Designing a nanobody against a gp53-like tail fiber domain

A negatively charged aspartate stands out at this binding site, sharing a loop with a tyrosine, a leucine and two threonines. The target is a putative tail fiber protein from Enterobacteriaceae containing a gp53-like C-terminal domain, and the binder is a nanobody. All structures and binding outcomes here are computed, not measured.

Target sequence: MMPVSRYLCIFINVGFGERLLEADGYFELPGGLLLQWGHGSIHASSAIIQFKKSFNVTPFIVLPHKITTDGRYVTSSDYTLTSFSLYGWNGNGTVNNIDSYTYFALGM

Starting nanobody: QVQLQESGGGLVQPGGSLRLSCSASGSIIKYYVMGWYRQALGKQRELVANIFRRGNTNYIDSVKGRFTISRDNAKNMVYLQMNSLKPEDTAVYFCNAQYNDDSRPGTAEPYWGQGTQVTVSS

Here is the predicted structure of the unmutated complex.
């Protein structure tokens, strides 16, 4: 079995980068990919959510999810290097508050 | 390809005002999220403000109430009105364009101007 220091060397050589493994965090993956995630609670029907770390190009995907036991949901749009827009909805498509949510995003 | 040219920077006393302009060519900016970023000496470039296609805006907290971003799509221009300037606003200010196409996310080509210096000192 290789020592821990050899595993760390192999890890670095395959191109993994900086990481912040917290409730709102990110991980730089090989090939220049950046995975980010976060959470919050917003008592409003729309908000601009800041990424923990800026992307170098607009992200490929931002997947928000509403933390709920009912049929309410959230949507995202207007991706930038530093942010995305978040909107809250009732199950019937009428506007409601965002409240509790999570998200993850992938880009470079 | 979008080409961006900033102007309007300069030296100003604290409490003063400047208006930055960004002229775009090579593409029509109405399809882009436009923005201003700044970079102070020894620091990373940071967002100052964005203006989205629908006209809504986003500002960092330290400039809210003092700075106003606007756009004139007919003239292909973006502006940053900076009032109540403080020494901590001293930086090179960059115009930025990010293509925002809801049907093709992640295809944005961020474009940057060359920057214009703003210096706030007594």
């Amino acid at each position: 079995m290789m020592p821990v220091s050899r595993y760390l060397c192999i890890f670095i050589n395959v191109g993994f980068g900086e990481r912040l493994l917290e409730a709102d965090g990110y991980f730089e993956l090989p090939g220049g990919l950046l995975l980010q995630w976060g959470h919050g609670s917003i008592h409003a029907s729309s908000a601009i959510i800041q990424f923990k770390k800026s992307f170098n190009v607009t992200p490929f995907i931002v997947l928000p999810h509403k933390i709920t036991t009912d049929g309410r949901y959230v949507t995202s749009s207007d991706y930038t290097l530093t942010s995305f827009s978040l909107y809250g909805w009732n199950g019937n498509g009428t506007v409601n508050n965002i409240d509790s949510y999570t998200y993850f995003a992938l880009g470079m | 390809q979008v080409q961006l040219q900033e102007s309007g920077g300069g030296l100003v006393q604290p409490g003063g005002s400047l208006r930055l302009s960004c002229s775009a060519s090579g593409s029509i900016i109405k399809y882009y999220v436009m923005g201003w970023y700044r970079q102070a000496l020894g620091k990373q470039r940071e967002l100052v403000a964005n203006i989205f296609r629908r006209g809504n805006t986003n500002y960092i907290d330290s400039v809210k109430g003092r700075f106003t971003i606007s756009r004139d799509n007919a003239k292909n221009m973006v502006y940053l009105q900076m009032n109540s300037l403080k020494p901590e606003d001293t930086a090179v200010y960059f115009c930025n364009a990010q293509y925002n196409d809801d049907s093709r996310p992640g295809t944005a080509e961020p474009y940057w101007g060359q920057g214009t210096q703003v210096t706030v000192s007594s």

Numbering runs sequentially along each chain rather than following an antibody scheme. Mutations are always in the nanobody, whose three binding loops are called CDRs. Each mutant is compared with the parent, the best design so far.

1. Problem: In CDR2, Arg54 forms a salt bridge with target Asp78, and Thr57 grazes target Ile48. What do Arg54His and Thr57Leu do? Solution: The mutant underperforms the parent in silico, with no reliable binding pose. Shorter, mostly neutral histidine probably cannot keep the salt bridge, though either mutation could be responsible.

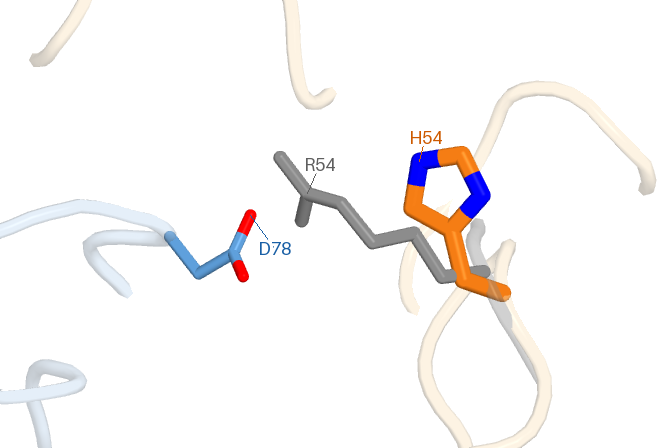
Arg54His beside target Asp78, with the old side chain gray, the new one orange and the target blue. Each close-up shows one of several predicted models, with close polar atoms joined by dashes; the text goes by what most predictions agree on, which may be fewer bonds.

2. Problem: In CDR3, Thr107 brushes target Thr58, and Pro110 rests on target Val57. How do Thr107Lys and Pro110Phe fare? Solution: Together they underperform in silico, and the pose is uncertain. Losing the rigid proline may loosen the loop, but its effect is not isolated.

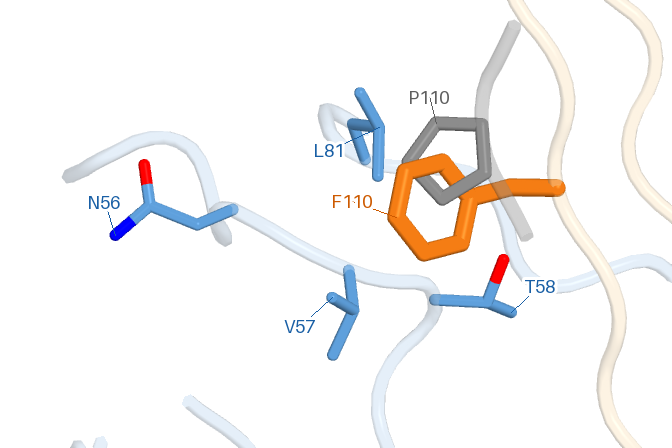
Pro110Phe with target Asn56, Val57, Thr58 and Leu81.

3. Problem: In CDR2, Asn50 lightly touches target Thr80 and Thr82, while Asn58 lies against target Ile48. What follows from Asn50Gly and Asn58Tyr? Solution: This mutant underperforms in silico and cannot be placed with confidence. Glycine may add unwanted flexibility, or tyrosine may crowd the target strand.

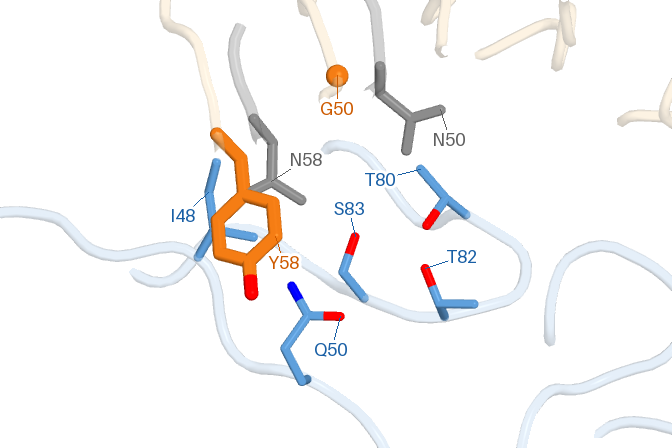
Asn58Tyr and Asn50Gly with target Ile48, Gln50, Thr80 and Thr82.

4. Problem: Phe52 in CDR2 sits against target Ile48, Asp78 and Thr80. What is the effect of Phe52Val? Solution: Valine underperforms phenylalanine in silico, and no dependable pose emerges. Although still hydrophobic, it is probably too small to span the surface that the ring covers.

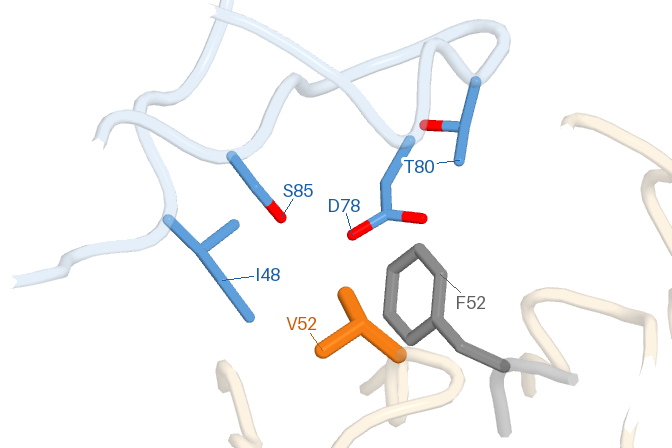
Phe52Val with target Ile48, Asp78, Thr80 and Ser85.

5. Problem: Val33 in CDR1 just reaches target Thr80. Gln98 in CDR3 lies against target Thr80 and Leu81 and hydrogen-bonds to the latter's backbone. What do Val33Ile and Gln98Glu do? Solution: The mutant outperforms the parent in silico, and both mutations carry forward. Ile33 settles against target Asp78 and Thr80. Glu98 keeps the glutamine's contacts and adds a hydrogen bond to target Thr58, while binder Asn58 gains one to target Gln50. Fuller packing and extra hydrogen bonding may both help, so neither mutation takes sole credit.

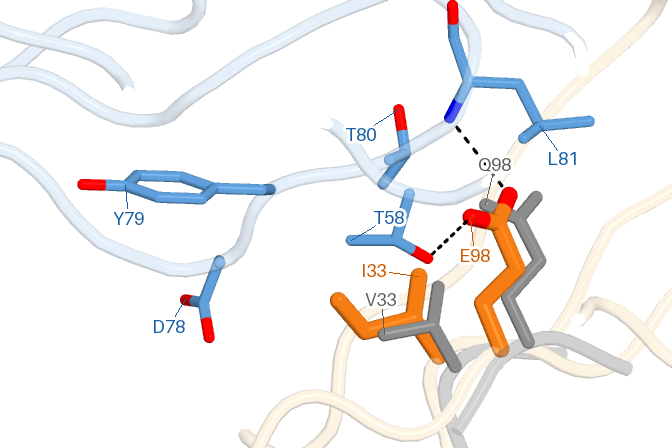
Gln98Glu and Val33Ile with target Thr58, Asp78, Thr80 and Leu81.

6. Problem: Asn50 skims target Thr80, Thr82 and Ser83, and Glu109 in CDR3 grazes target Val57. What comes of Asn50Arg and Glu109Thr? Solution: In silico, the pair underperforms by a wide margin, leaving the pose unresolved. Arginine may be too long to fit beside these small polar residues, although the lost glutamate could also matter.

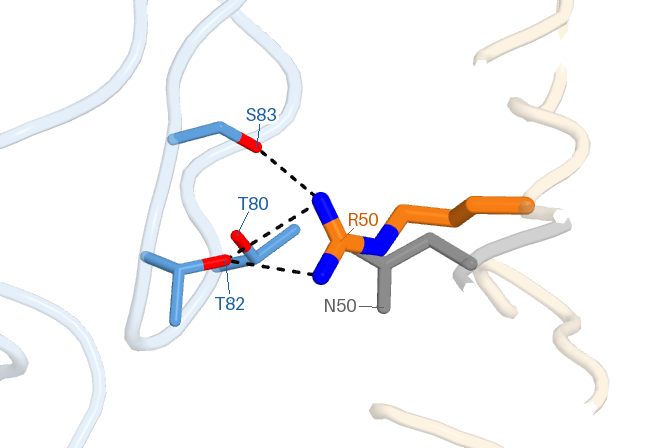
Asn50Arg with target Thr80, Thr82 and Ser83.

7. Problem: Asn96, at the base of CDR3, makes only slight contact with target Leu81. How does Asn96Leu fare? Solution: It outperforms the parent in silico and is kept. Leu96 nestles against target Leu81. This hydrophobic pairing apparently outweighs two losses, the hydrogen bond from binder Asn58 to target Gln50 and the contact of binder Pro110 with target Leu81.

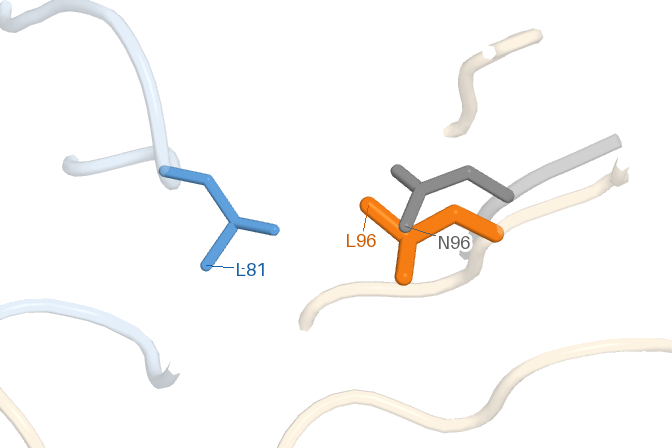
Asn96Leu beside target Leu81.

8. Problem: Gly106 in CDR3 shares a backbone hydrogen bond with target Pro59. What happens with Gly106Lys? Solution: The mutant outperforms in silico and becomes the parent. Lys106 makes no lasting contact with the target, so the contacts do not explain the gain.

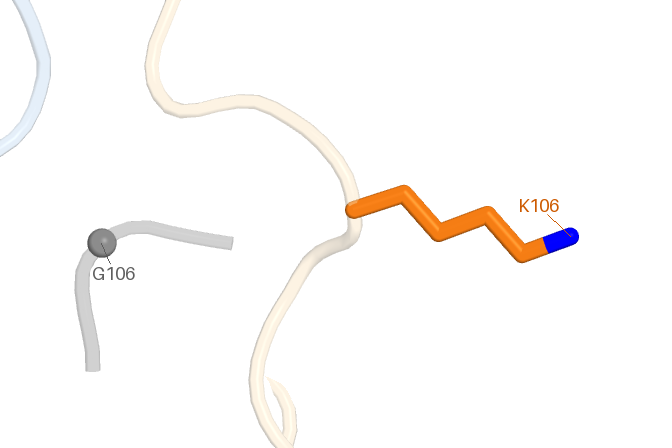
Gly106Lys, with the old binder laid onto the new pose and no target residue near enough to draw.

9. Problem: Glu98 engages target Thr58, Thr80 and Leu81, while Glu109 brushes target Val57. What do Glu98Ala and Glu109Asp do? Solution: They underperform severely in silico, without a trustworthy pose. Alanine cannot make the glutamate's side-chain hydrogen bonds, which is the likelier cause, though it is not tested alone.

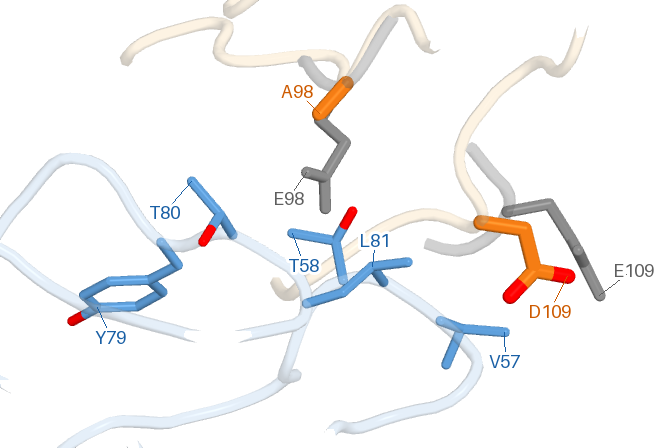
Glu98Ala and Glu109Asp laid onto the parent's pose, with target Val57, Thr58, Thr80 and Leu81.

10. Problem: In the current parent, Arg54 only grazes target Tyr87. What is the effect of Arg54Trp? Solution: Tryptophan greatly underperforms arginine in silico, and the pose is uncertain. So faint a contact hardly explains the drop, but a positive charge near target Asp78 may matter even without a steady salt bridge.

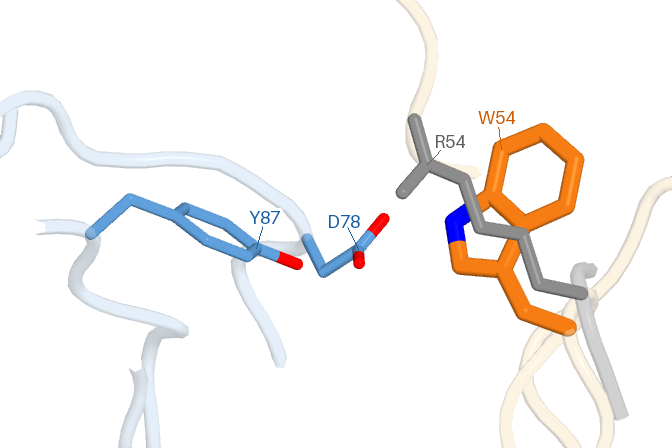
Arg54Trp with target Asp78 and Tyr87.

11. Problem: Glu98 hydrogen-bonds to target Thr58 and Leu81. Ala108 in CDR3 rests on target Val57 and Phe60, and its backbone hydrogen-bonds to target Thr58. What follows from Glu98Gly and Ala108Pro? Solution: The mutant underperforms heavily in silico. Gly98 has no stable target contact, and Pro108 merely skims the alanine's partners. Glycine has no side chain and proline no backbone NH, so both plausibly undo the hydrogen bonding around target Thr58.

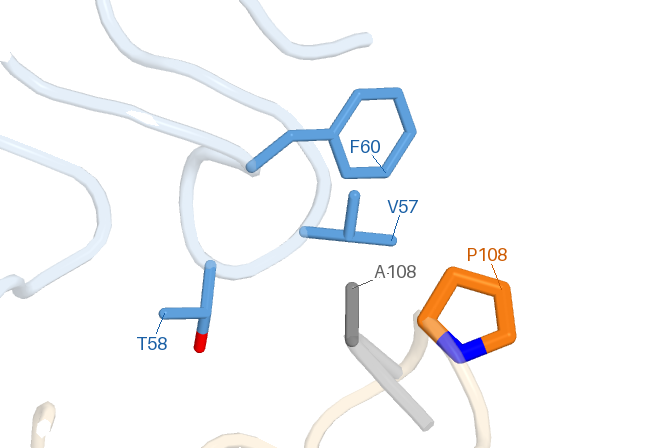
Ala108Pro with target Val57, Thr58 and Phe60.

12. Problem: Arg54 lightly touches target Tyr87, and Pro110 lies against target Val57 and Leu81 in this parent. How do Arg54Ser and Pro110Ala fare? Solution: By a large margin, they underperform in silico. Ser54 holds no steady contact, Ala110 just reaches target Thr58, and binder Ala108 loses its hydrogen bonds to that threonine. Proline may hold CDR3 in shape for those bonds, though the lost positive charge could also contribute.

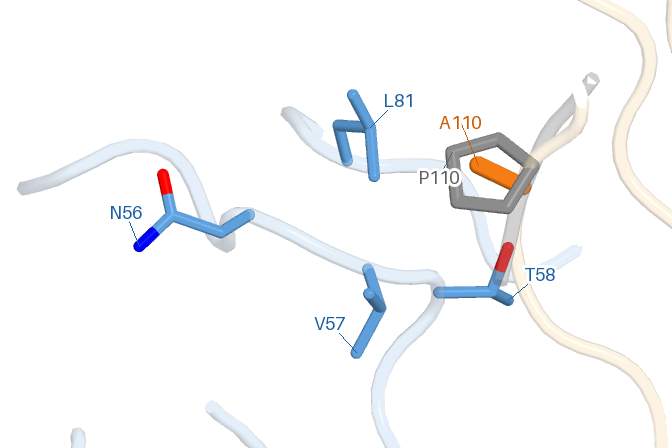
Pro110Ala with target Asn56, Val57, Thr58 and Leu81.

13. Problem: Leu96 contacts target Leu81 only lightly in this parent. What does Leu96Met do? Solution: Methionine underperforms leucine sharply in silico, giving no reliable pose. The light contact does not account for so large an effect. Since leucine also outperforms asparagine, the position may favor a branched hydrophobic side chain.

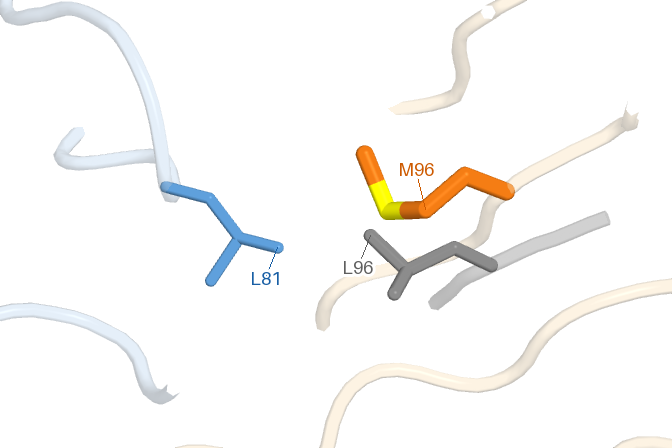
Leu96Met beside target Leu81.

14. Problem: Ile28 in CDR1 has no stable target contact, and Asn58 rests on target Ile48. What comes of Ile28Asp and Asn58Asp? Solution: In silico, this mutant outperforms the parent and replaces it. Asp58 stays against target Ile48 and hydrogen-bonds to target Gln50, while binder Asn100 gains contact with target Asp78. Asp28 remains unengaged. A carboxylate accepting a hydrogen bond from glutamine is a plausible reason, but the two mutations are not separated.

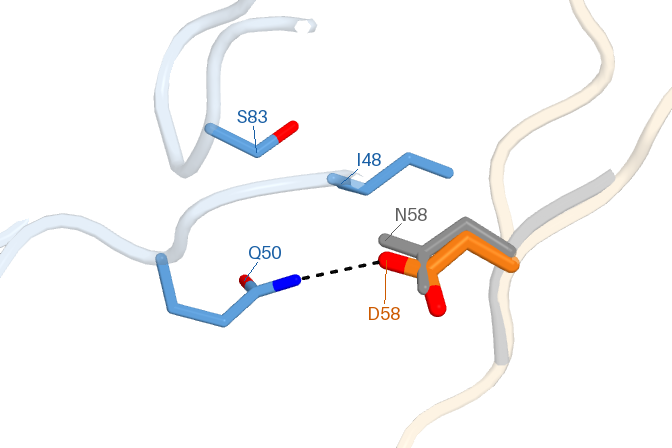
Asn58Asp with target Ile48, Gln50 and Ser83.

15. Problem: Ile33 sits against target Asp78 and Thr80. Asn100 in CDR3 contacts target Asp78 and Tyr79 and hydrogen-bonds to the tyrosine's backbone. What do Ile33Asn and Asn100Arg do? Solution: The pair greatly underperforms in silico and cannot be placed confidently. Asparagine may pack less well at position 33, and arginine may be too long to keep the backbone bond.

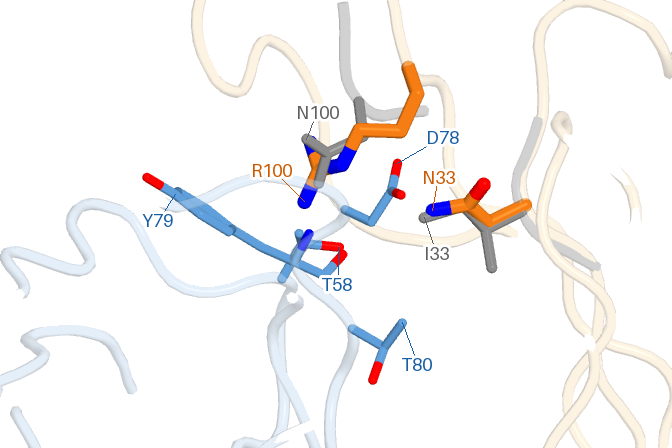
Asn100Arg and Ile33Asn laid onto the parent's pose, with target Thr58, Asp78, Tyr79 and Thr80.

16. Problem: Asn50 brushes target Thr80, Thr82 and Ser83, while Phe52 covers target Ile48, Asp78 and Thr80. What happens with Asn50Tyr and Phe52Arg? Solution: The mutant underperforms severely in silico, with no convincing pose. Despite the nearby aspartate, arginine probably cannot replace the ring's packing, and tyrosine may crowd position 50.

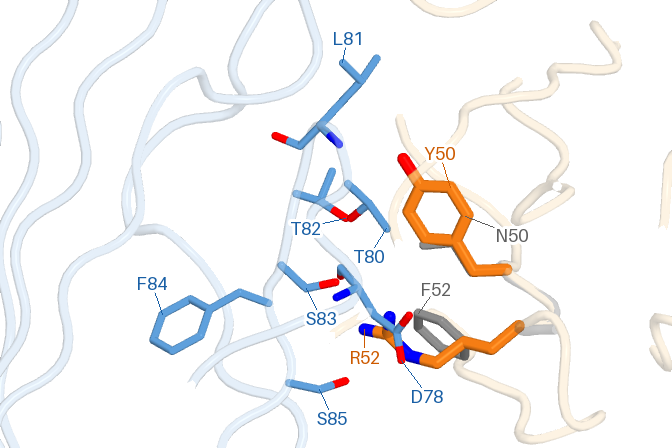
Phe52Arg and Asn50Tyr laid onto the parent's pose, with target Asp78, Thr80, Thr82 and Ser83.

17. Problem: Ile33 lies against target Asp78 and Thr80. How does Ile33Asp fare? Solution: Aspartate underperforms isoleucine by a wide margin in silico, and the pose is unresolved. It likely sacrifices nonpolar packing while bringing a repelling negative charge up to target Asp78.

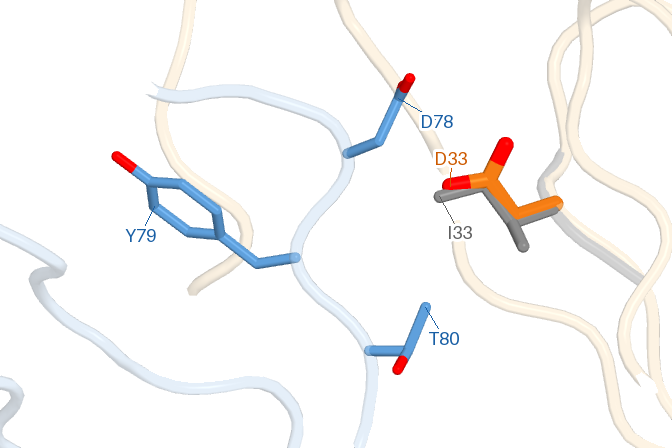
Ile33Asp laid onto the parent's pose, with target Asp78, Tyr79 and Thr80.

18. Problem: Glu98 hydrogen-bonds to target Thr58 and the backbone of target Leu81, and Asn100 to the backbone of target Tyr79. What follows from Glu98Phe and Asn100Val? Solution: Together they underperform heavily in silico. Phe98 still rests on target Thr80 and Leu81, but Val100 only grazes target Asp78, and the hydrogen bonds are gone. Binder Leu96 and Pro110 also lose their packing against target Leu81 and Val57, respectively. Hydrophobic contact seems unable to replace the polar bonds here.

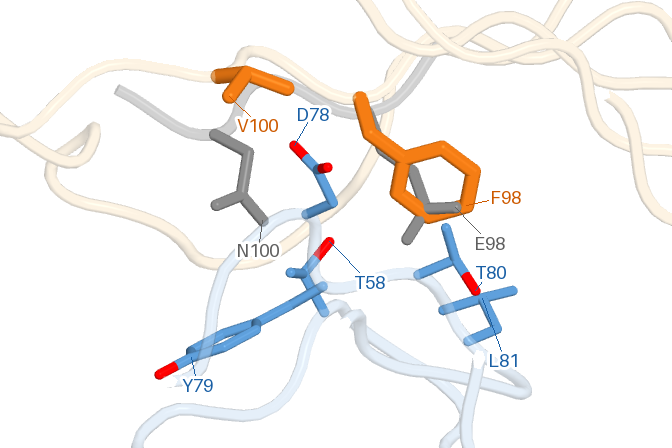
Glu98Phe and Asn100Val with target Thr58, Asp78, Tyr79, Thr80 and Leu81.

The best design overall is mutant 14, which carries Ile28Asp, Val33Ile, Asn58Asp, Asn96Leu, Gln98Glu and Gly106Lys. It far outperforms the starting nanobody in silico, and its interface is predicted with moderate confidence.

Final nanobody: QVQLQESGGGLVQPGGSLRLSCSASGSDIKYYIMGWYRQALGKQRELVANIFRRGNTDYIDSVKGRFTISRDNAKNMVYLQMNSLKPEDTAVYFCLAEYNDDSRPKTAEPYWGQGTQVTVSS

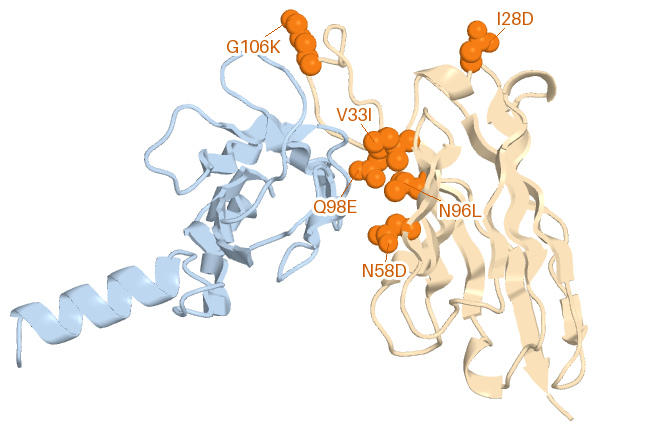
The final complex, with the target pale blue, the binder pale orange and side chains that differ from the start as orange spheres.

The predictions favor a binder that surrounds the target loop from Asp78 to Thr82 with well-fitted nonpolar side chains. That means isoleucine at binder position 33, an aromatic ring at 52 and leucine at 96. In the final model, framework residues Tyr37 and Trp112 also meet target Leu81, and framework Leu47 meets target Thr82.

Polar groups are favored where the target offers partners. Binder Glu98 and Asn100 hydrogen-bond to that loop's backbone, binder Asp58 bonds to target Gln50, and binder Arg53 and Arg54 form salt bridges with target Asp78. Around target Val57 and Thr58, the models favor a small residue with a free backbone NH at binder position 108 and proline at 110.

The predictions disfavor shrinking binder Phe52, replacing Arg54, placing a negative charge at 33 or using methionine at 96. On the less direct evidence of paired mutations, they also argue against bulky side chains at 50, losing the hydrogen bonds at 98 and 100, and altering the CDR3 backbone at 108 or 110.